Fitting a nanobody to a KTSC domain containing protein

A tyrosine on one of the target's loops sat at the center of this site, with four side chains of the starting nanobody gathered around it. The target was a KTSC domain containing protein, and the rest of the site took in a largely hydrophobic strand and a pair of tyrosines in a helix. All structures and changes in binding described here came from computer prediction, with nothing measured at the bench.

The target sequence: MAHYAYLQNQIVVDIIVGKDENELIDGLDPETYYAIGTPYTVKRTSYNGRIRYNYAGIGYVYDSIRDAFIPPKCHDEAVIDEATCRWTCANSDHDVVFPE

The starting nanobody: EVQLVESGGGLVEAGGSLRLSCVASGLTSSIRAMAWFRQVPGQEREFVSHILLRSDVTYYADSVKGRFTISRDNAKNAMYLQMNELKPDDTAVYYCAAKRDTSGPLGSAGSYDFWGQGTQVTVSS

Folding the sequences together gives this model.
């Protein structure tokens, strides 16, 4: 099974558990299938960063250029780390440790 | 066990308003969405509206958008559907439904795990 983020205006509004990404549902890939009948875009997300940077959380912004889920900025002067797609700031309690 | 009880249905003239209530018991943190569906005899249940419980984002079928408003009162474990500018085509049994965070599309009745018994809404011309 896999996890999928529902996006409204590139903001994560829900996360669900669904079929594996390579399973077809009524002939459709899961991202297409789970979007049916909704205004949301659906993007798969993963805890260990095997796809897309960062596991999605409610309120994260999907950055289509980086193909990453970006957490809320911790303060105005935080700077994105391009290698991890996470904010660099003095408060480290929002950092995510990815398993190898 | 999750239990859902609808109320507030009735007979109303076209152009009128009704407010449906859905009182829930046994909700767990695994419940991610609640919705209203409606059904006319001989037809499948039709999606009306949903609310995502973790973000409070709402969505409406085109046929009700601008006339119906879904809302919640967490203190009362209740969900509401305010229905304004009612039309005869809104006549149906209205169902409250709840969905776990497991698979299935939000607009599909088959993906909802818990259902109320329904409340009849009848709109006369």
């Amino acid at each position: 099974m896999a996890h999928y983020a529902y996006l409204q205006n590139q903001i994560v509004v829900d996360i669900i558990v669904g079929k594996d990404e390579n399973e077809l549902i009524d002939g459709l890939d899961p991202e297409t299938y789970y979007a049916i009948g909704t205004p949301y875009t659906v993007k798969r997300t993963s805890y260990n960063g095997r796809i897309r940077y960062n596991y999605a959380g409610i309120g994260y912004v999907y950055d289509s250029i980086r193909d990453a889920f970006i957490p809320p900025k911790c303060h105005d002067e935080a700077v994105i780390d391009e290698a991890t797609c996470r904010w660099t700031c003095a408060n480290s309690d929002h950092d995510v440790v990815f398993p190898e | 066990e999750v239990q859902l009880v609808e109320s507030g249905g009735g007979l109303v003239e076209a152009g009128g308003s009704l407010r449906l209530s859905c009182v829930a018991s046994g909700l767990t943190s695994s419940i991610r969405a609640m919705a209203w569906f409606r059904q006319v005899p001989g037809q499948e249940r039709e999606f009306v509206s949903h609310i995502l419980l973790r973000s409070d984002v709402t969505y409406y079928a085109d046929s009700v958008k601008g006339r119906f408003t879904i809302s919640r009162d967490n203190a009362k474990n209740a969900m509401y559907l305010q229905m304004n500018e009612l039309k005869p085509d809104d006549t149906a049994v209205y169902y409250c439904a709840a969905k776990r965070d497991t698979s299935g599309p939000l607009g599909s009745a088959g993906s909802y795990d818990f259902w109320g018994q329904g409340t009849q809404v009848t709109v006369s011309s």

Residues are numbered sequentially along each chain, without an antibody numbering scheme. The central tyrosine was the target's Y40. Binder H50 hydrogen bonded to it, while L52 and V57 in CDR2 and L106 in CDR3 lay against it. CDR2 also covered target V13, and CDR3 reached target V17, Y33 and Y34. Every mutation below was in the binder, and each design was compared with the parent sequence, meaning the best one up to that point.

L52I+P105A was expected to be a weaker binder than the starting nanobody. L52 had rested on target V13 and Y40, and P105 in CDR3 on target Y33. The mutant could not be placed on the target with confidence, and neither mutation could be singled out as the cause.

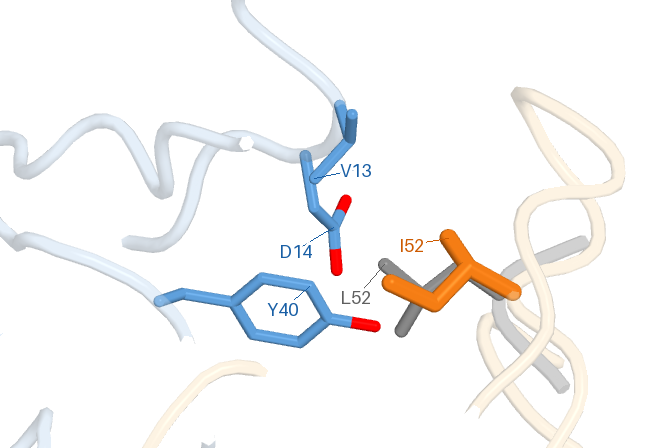
L52I beside target V13, D14 and Y40, with the old side chain in gray, the new one in orange and target residues in blue. Each close-up shows one of several predicted models, with close polar atoms joined by dashes; the text counts only contacts that most of the models share.

S55K gave a weaker predicted binder. This CDR2 serine had touched target V13 and hydrogen bonded to its backbone. Lysine yielded no reliable pose, but it was probably too long to take over such a short-range bond.

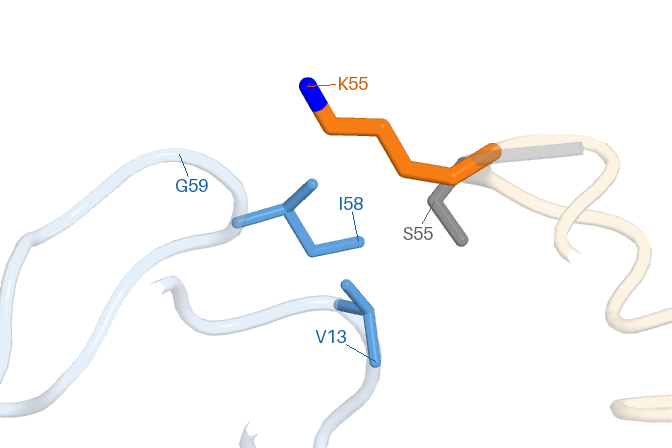
S55K near target V13, I58 and G59.

With D101N, in CDR3, the nanobody was expected to bind more strongly, and this became the parent sequence. The aspartate had shared a backbone hydrogen bond with target V17, whereas the asparagine only grazed I16 and V17. Elsewhere, binder R54 gained a salt bridge to target D14. Shedding a negative charge may have suited a strand that carries its own aspartate, though the local contacts did not explain the gain.

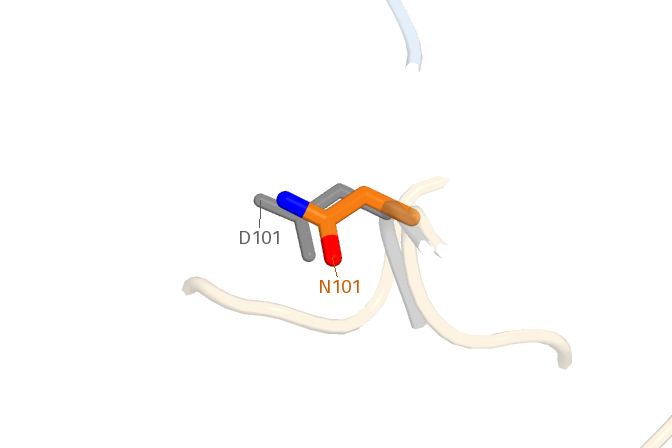
D101N, with no target residue close enough to be drawn.

Y59K was expected to be a much weaker binder. In the parent sequence this CDR2 tyrosine lay against target P39, a common pairing of aromatic ring and proline. The lysine version had no dependable pose.

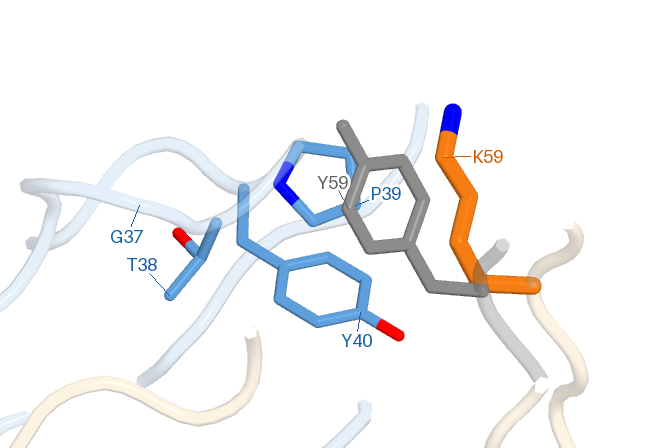
Y59K by the target loop of G37, T38, P39 and Y40.

Y59G also lowered the predicted binding strength. Glycine left no side chain to cover target P39, and the model again failed to settle on a complex. This suggested that the ring itself was useful, beyond any problem with adding a charge.

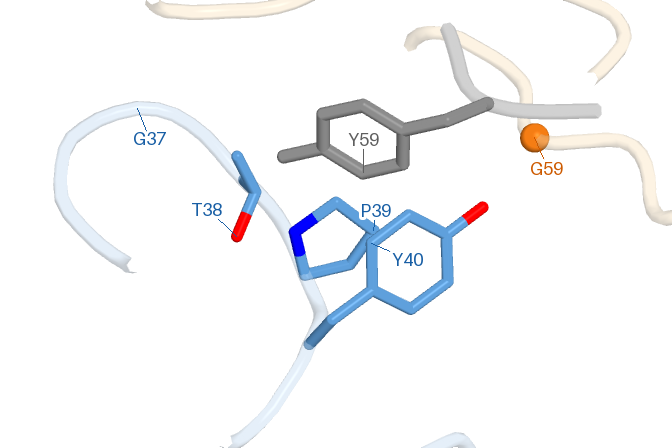
Y59G alongside target G37, T38, P39 and Y40.

L52W+S103Y came out as a weaker binder in the prediction. The tryptophan kept leucine's contacts with target V13 and Y40, added Y6 and D14, and hydrogen bonded to Y40. In CDR3, position 103 traded its contact with target Y34 for G18, K19 and a backbone hydrogen bond to V17. The wider contacts did not account for the loss, although one or both large rings may have disturbed the fit.

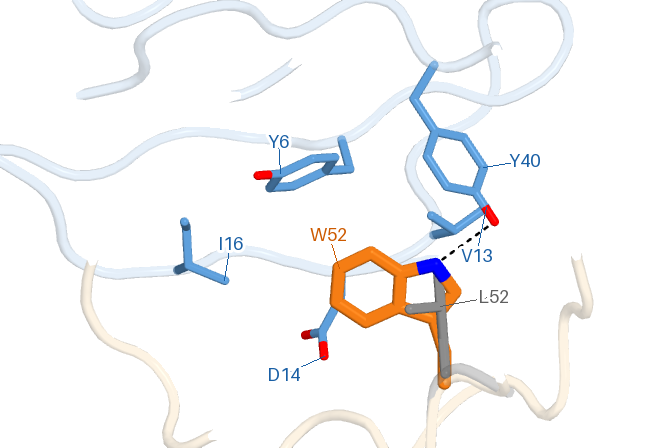
L52W among target Y6, V13, D14, I16 and Y40.

For Y59R, the expectation was a far weaker binder. Tyrosine's contact with target P39 gave way to an unresolved pose. Both positive side chains had fared worse than glycine here, so a long, charged group seemed especially ill suited to this loop.

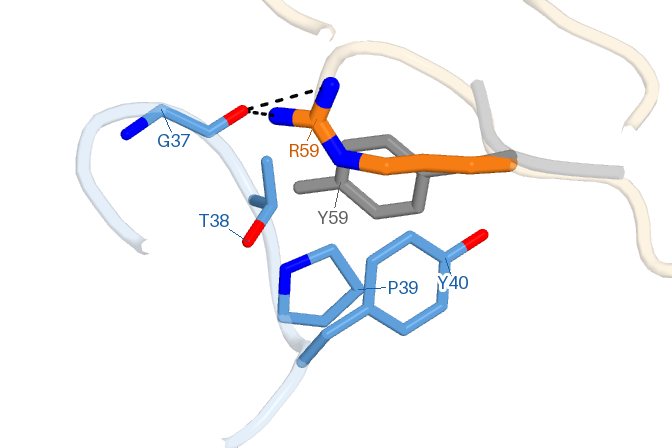
Y59R facing target G37, T38, P39 and Y40.

S55F was predicted to weaken binding sharply. Phenylalanine had no hydroxyl to offer the backbone of target V13, and no trustworthy pose emerged. Together with the lysine result, this pointed to a need for something small and polar.

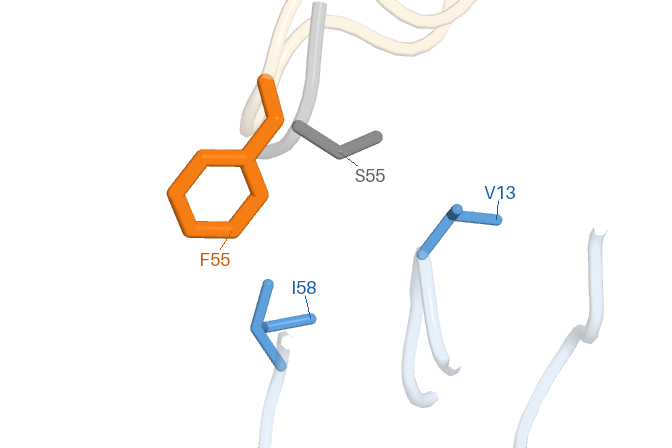
S55F next to target V13 and I58.

R54K left the expected binding about the same, and the parent sequence was kept. The CDR2 arginine had made a salt bridge with target D14 and leaned on target I58. Lysine kept only the I58 contact, so that particular salt bridge appeared dispensable.

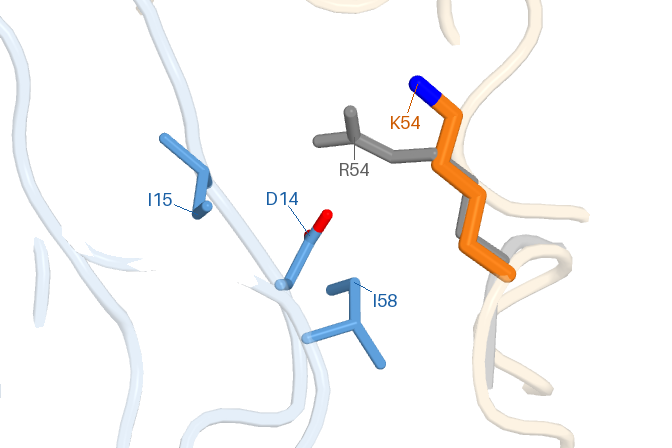
R54K with target D14, I15 and I58.

P105R was expected to be a stronger binder and joined D101N in the parent sequence. Proline had touched only target Y33, while arginine reached both Y33 and I36. Binder Y59 also picked up a contact with target T38. Arginine's long carbon chain and flat tip can lie along aromatic and aliphatic groups, which may be why it suited this spot.

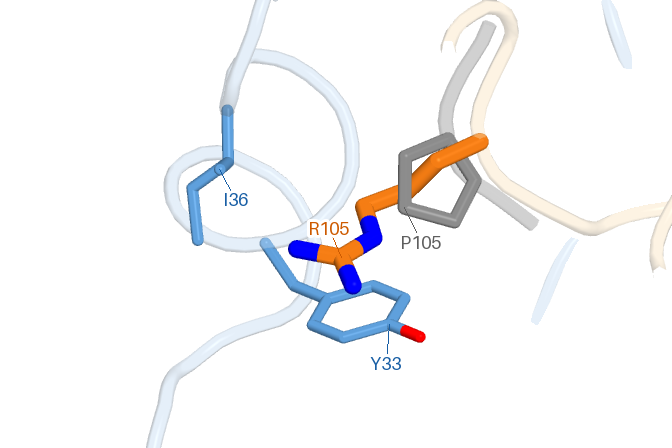
P105R beside target Y33 and I36.

R54E+N101L made for a much weaker predicted binder. Glutamate still touched target I58, as arginine had. Leucine, where asparagine had barely reached the strand, packed against target V17 and formed a backbone hydrogen bond with it. These contacts gave no reason for the drop. Repulsion between the glutamate and target D14 was plausible, but the two mutations were not tested separately.

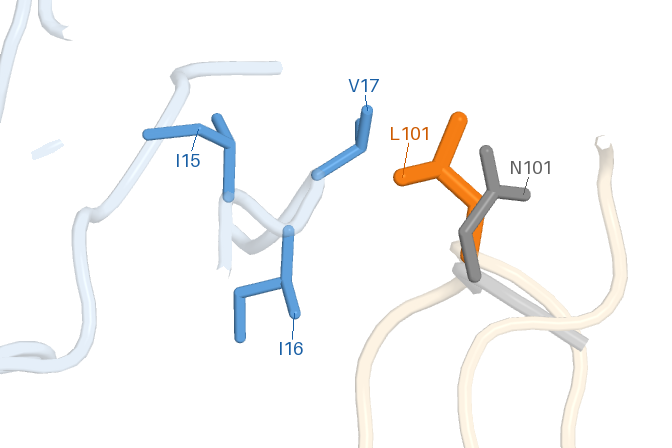
N101L near target I15, I16 and V17.

L106F was expected to bind more weakly. This CDR3 leucine had nestled among target Y6, T38 and Y40. Phenylalanine kept the first two but lost Y40, and binder Y59 lost its contact with T38. The broad, rigid ring seemed a poorer match for the space than leucine.

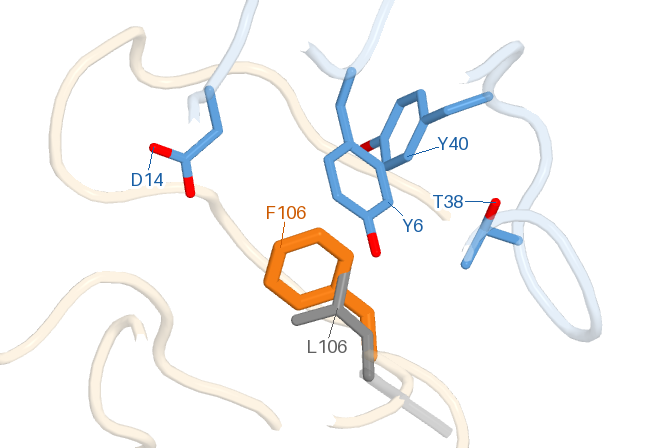
L106F among target Y6, D14, T38 and Y40.

L52I, this time alone, was predicted to be a far weaker binder. Isoleucine retained leucine's contacts with target V13 and Y40 and added D14, so no lost contact explained the result. It branches closer to the backbone than leucine does, and the position may have demanded an exact shape.

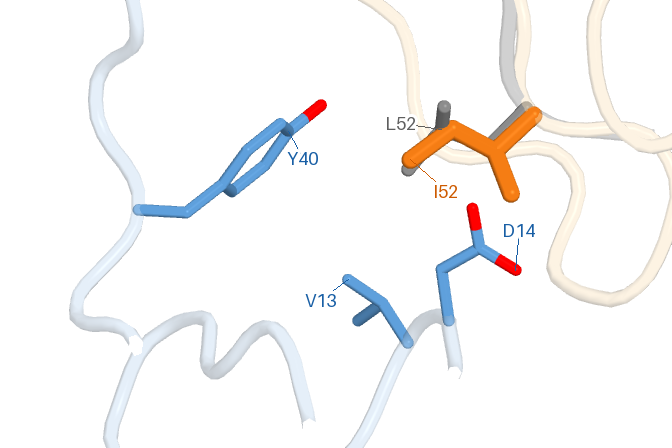
L52I with target V13, D14 and Y40.

R54T reduced the expected affinity. In this parent sequence, arginine's only contact was with target I58. Threonine kept it and added hydrogen bonds to target D14 and the backbone of V13, yet these brought no net benefit. Since lysine had been tolerated, length or positive charge may have mattered more.

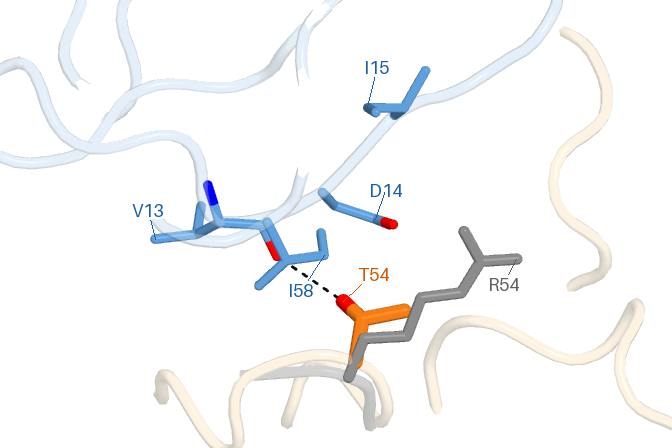
R54T by target V13, D14, I15 and I58.

T102I+S103G was expected to be a stronger binder, and both CDR3 mutations entered the parent sequence. Isoleucine only brushed target V17, as threonine had. Glycine kept the backbone hydrogen bond that serine was by then making with V17, but gave up the contact with target Y34. No new contact at either position explained the gain. Glycine's flexibility might have eased the loop against the strand, though the credit belonged to the pair.

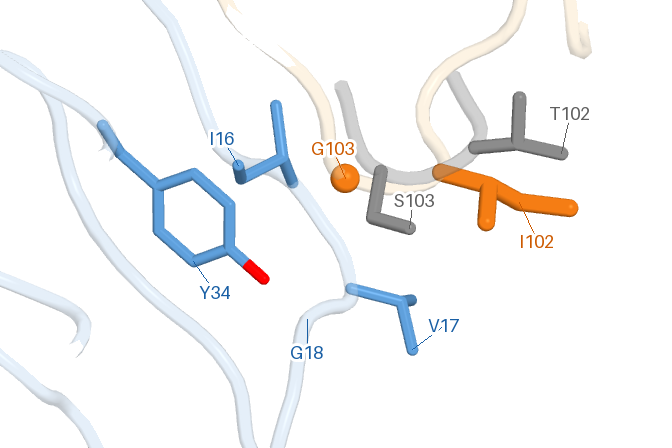
T102I and S103G near target I16, V17, G18 and Y34.

With I102M+G103V, the prediction was a much weaker binder. Methionine reached target D14 and I16 where isoleucine had skimmed V17, and binder R32 in CDR1 gained a hydrogen bond to the backbone of target I15. However, positions 101 and 103 both lost their backbone hydrogen bonds to V17, and binder V57 lost touch with target Q8. The pair probably shifted CDR3 out of line with the strand.

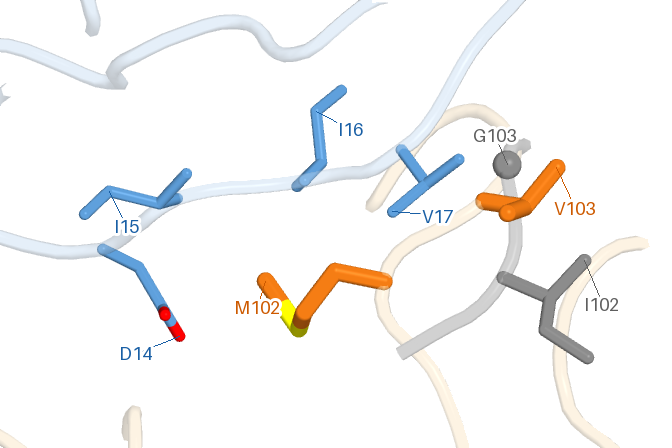
I102M and G103V by target D14, I15, I16 and V17, with the old binder laid onto the new pose.

The best design overall was D101N+T102I+S103G+P105R. It was expected to be a far stronger binder than the starting nanobody, although confidence in its modelled interface was only moderate.

Its sequence: EVQLVESGGGLVEAGGSLRLSCVASGLTSSIRAMAWFRQVPGQEREFVSHILLRSDVTYYADSVKGRFTISRDNAKNAMYLQMNELKPDDTAVYYCAAKRNIGGRLGSAGSYDFWGQGTQVTVSS

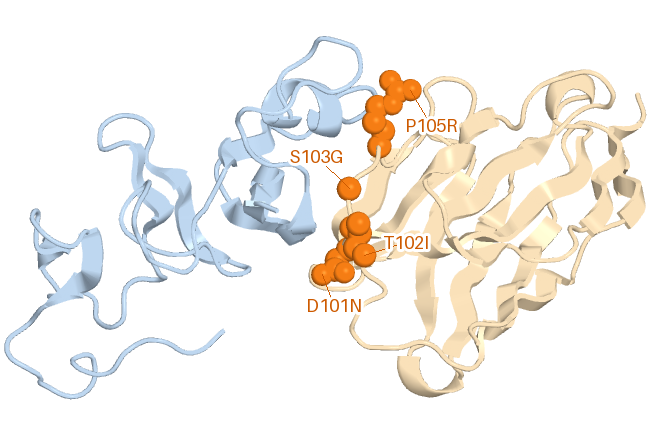
The final complex, with the target in pale blue, the binder in pale orange and side chains that differ from the start as orange spheres.

The predictions favored a close-fitting cover over target V13 and Y40, made of binder H50, L52, V57 and L106, with the histidine supplying a hydrogen bond. Leucine was preferred at both 52 and 106. Around that core, they favored a small serine at 55 for the backbone of target V13, an aromatic tyrosine at 59 against target P39, and a long, positive side chain at 54 over target I58.

In CDR3, the predictions favored neutral asparagine over aspartate at 101, and isoleucine at 102 paired with glycine at 103, leaving the backbones of 101 and 103 bonded to target V17. Arginine at 105 spanned target Y33 and I36. They disfavored bulk at 55, glycine or positive charge at 59, isoleucine at 52, phenylalanine at 106, and changes that broke the backbone pairing with V17. Extra contacts alone were a poor guide, since several designs gained them and were still expected to bind more weakly.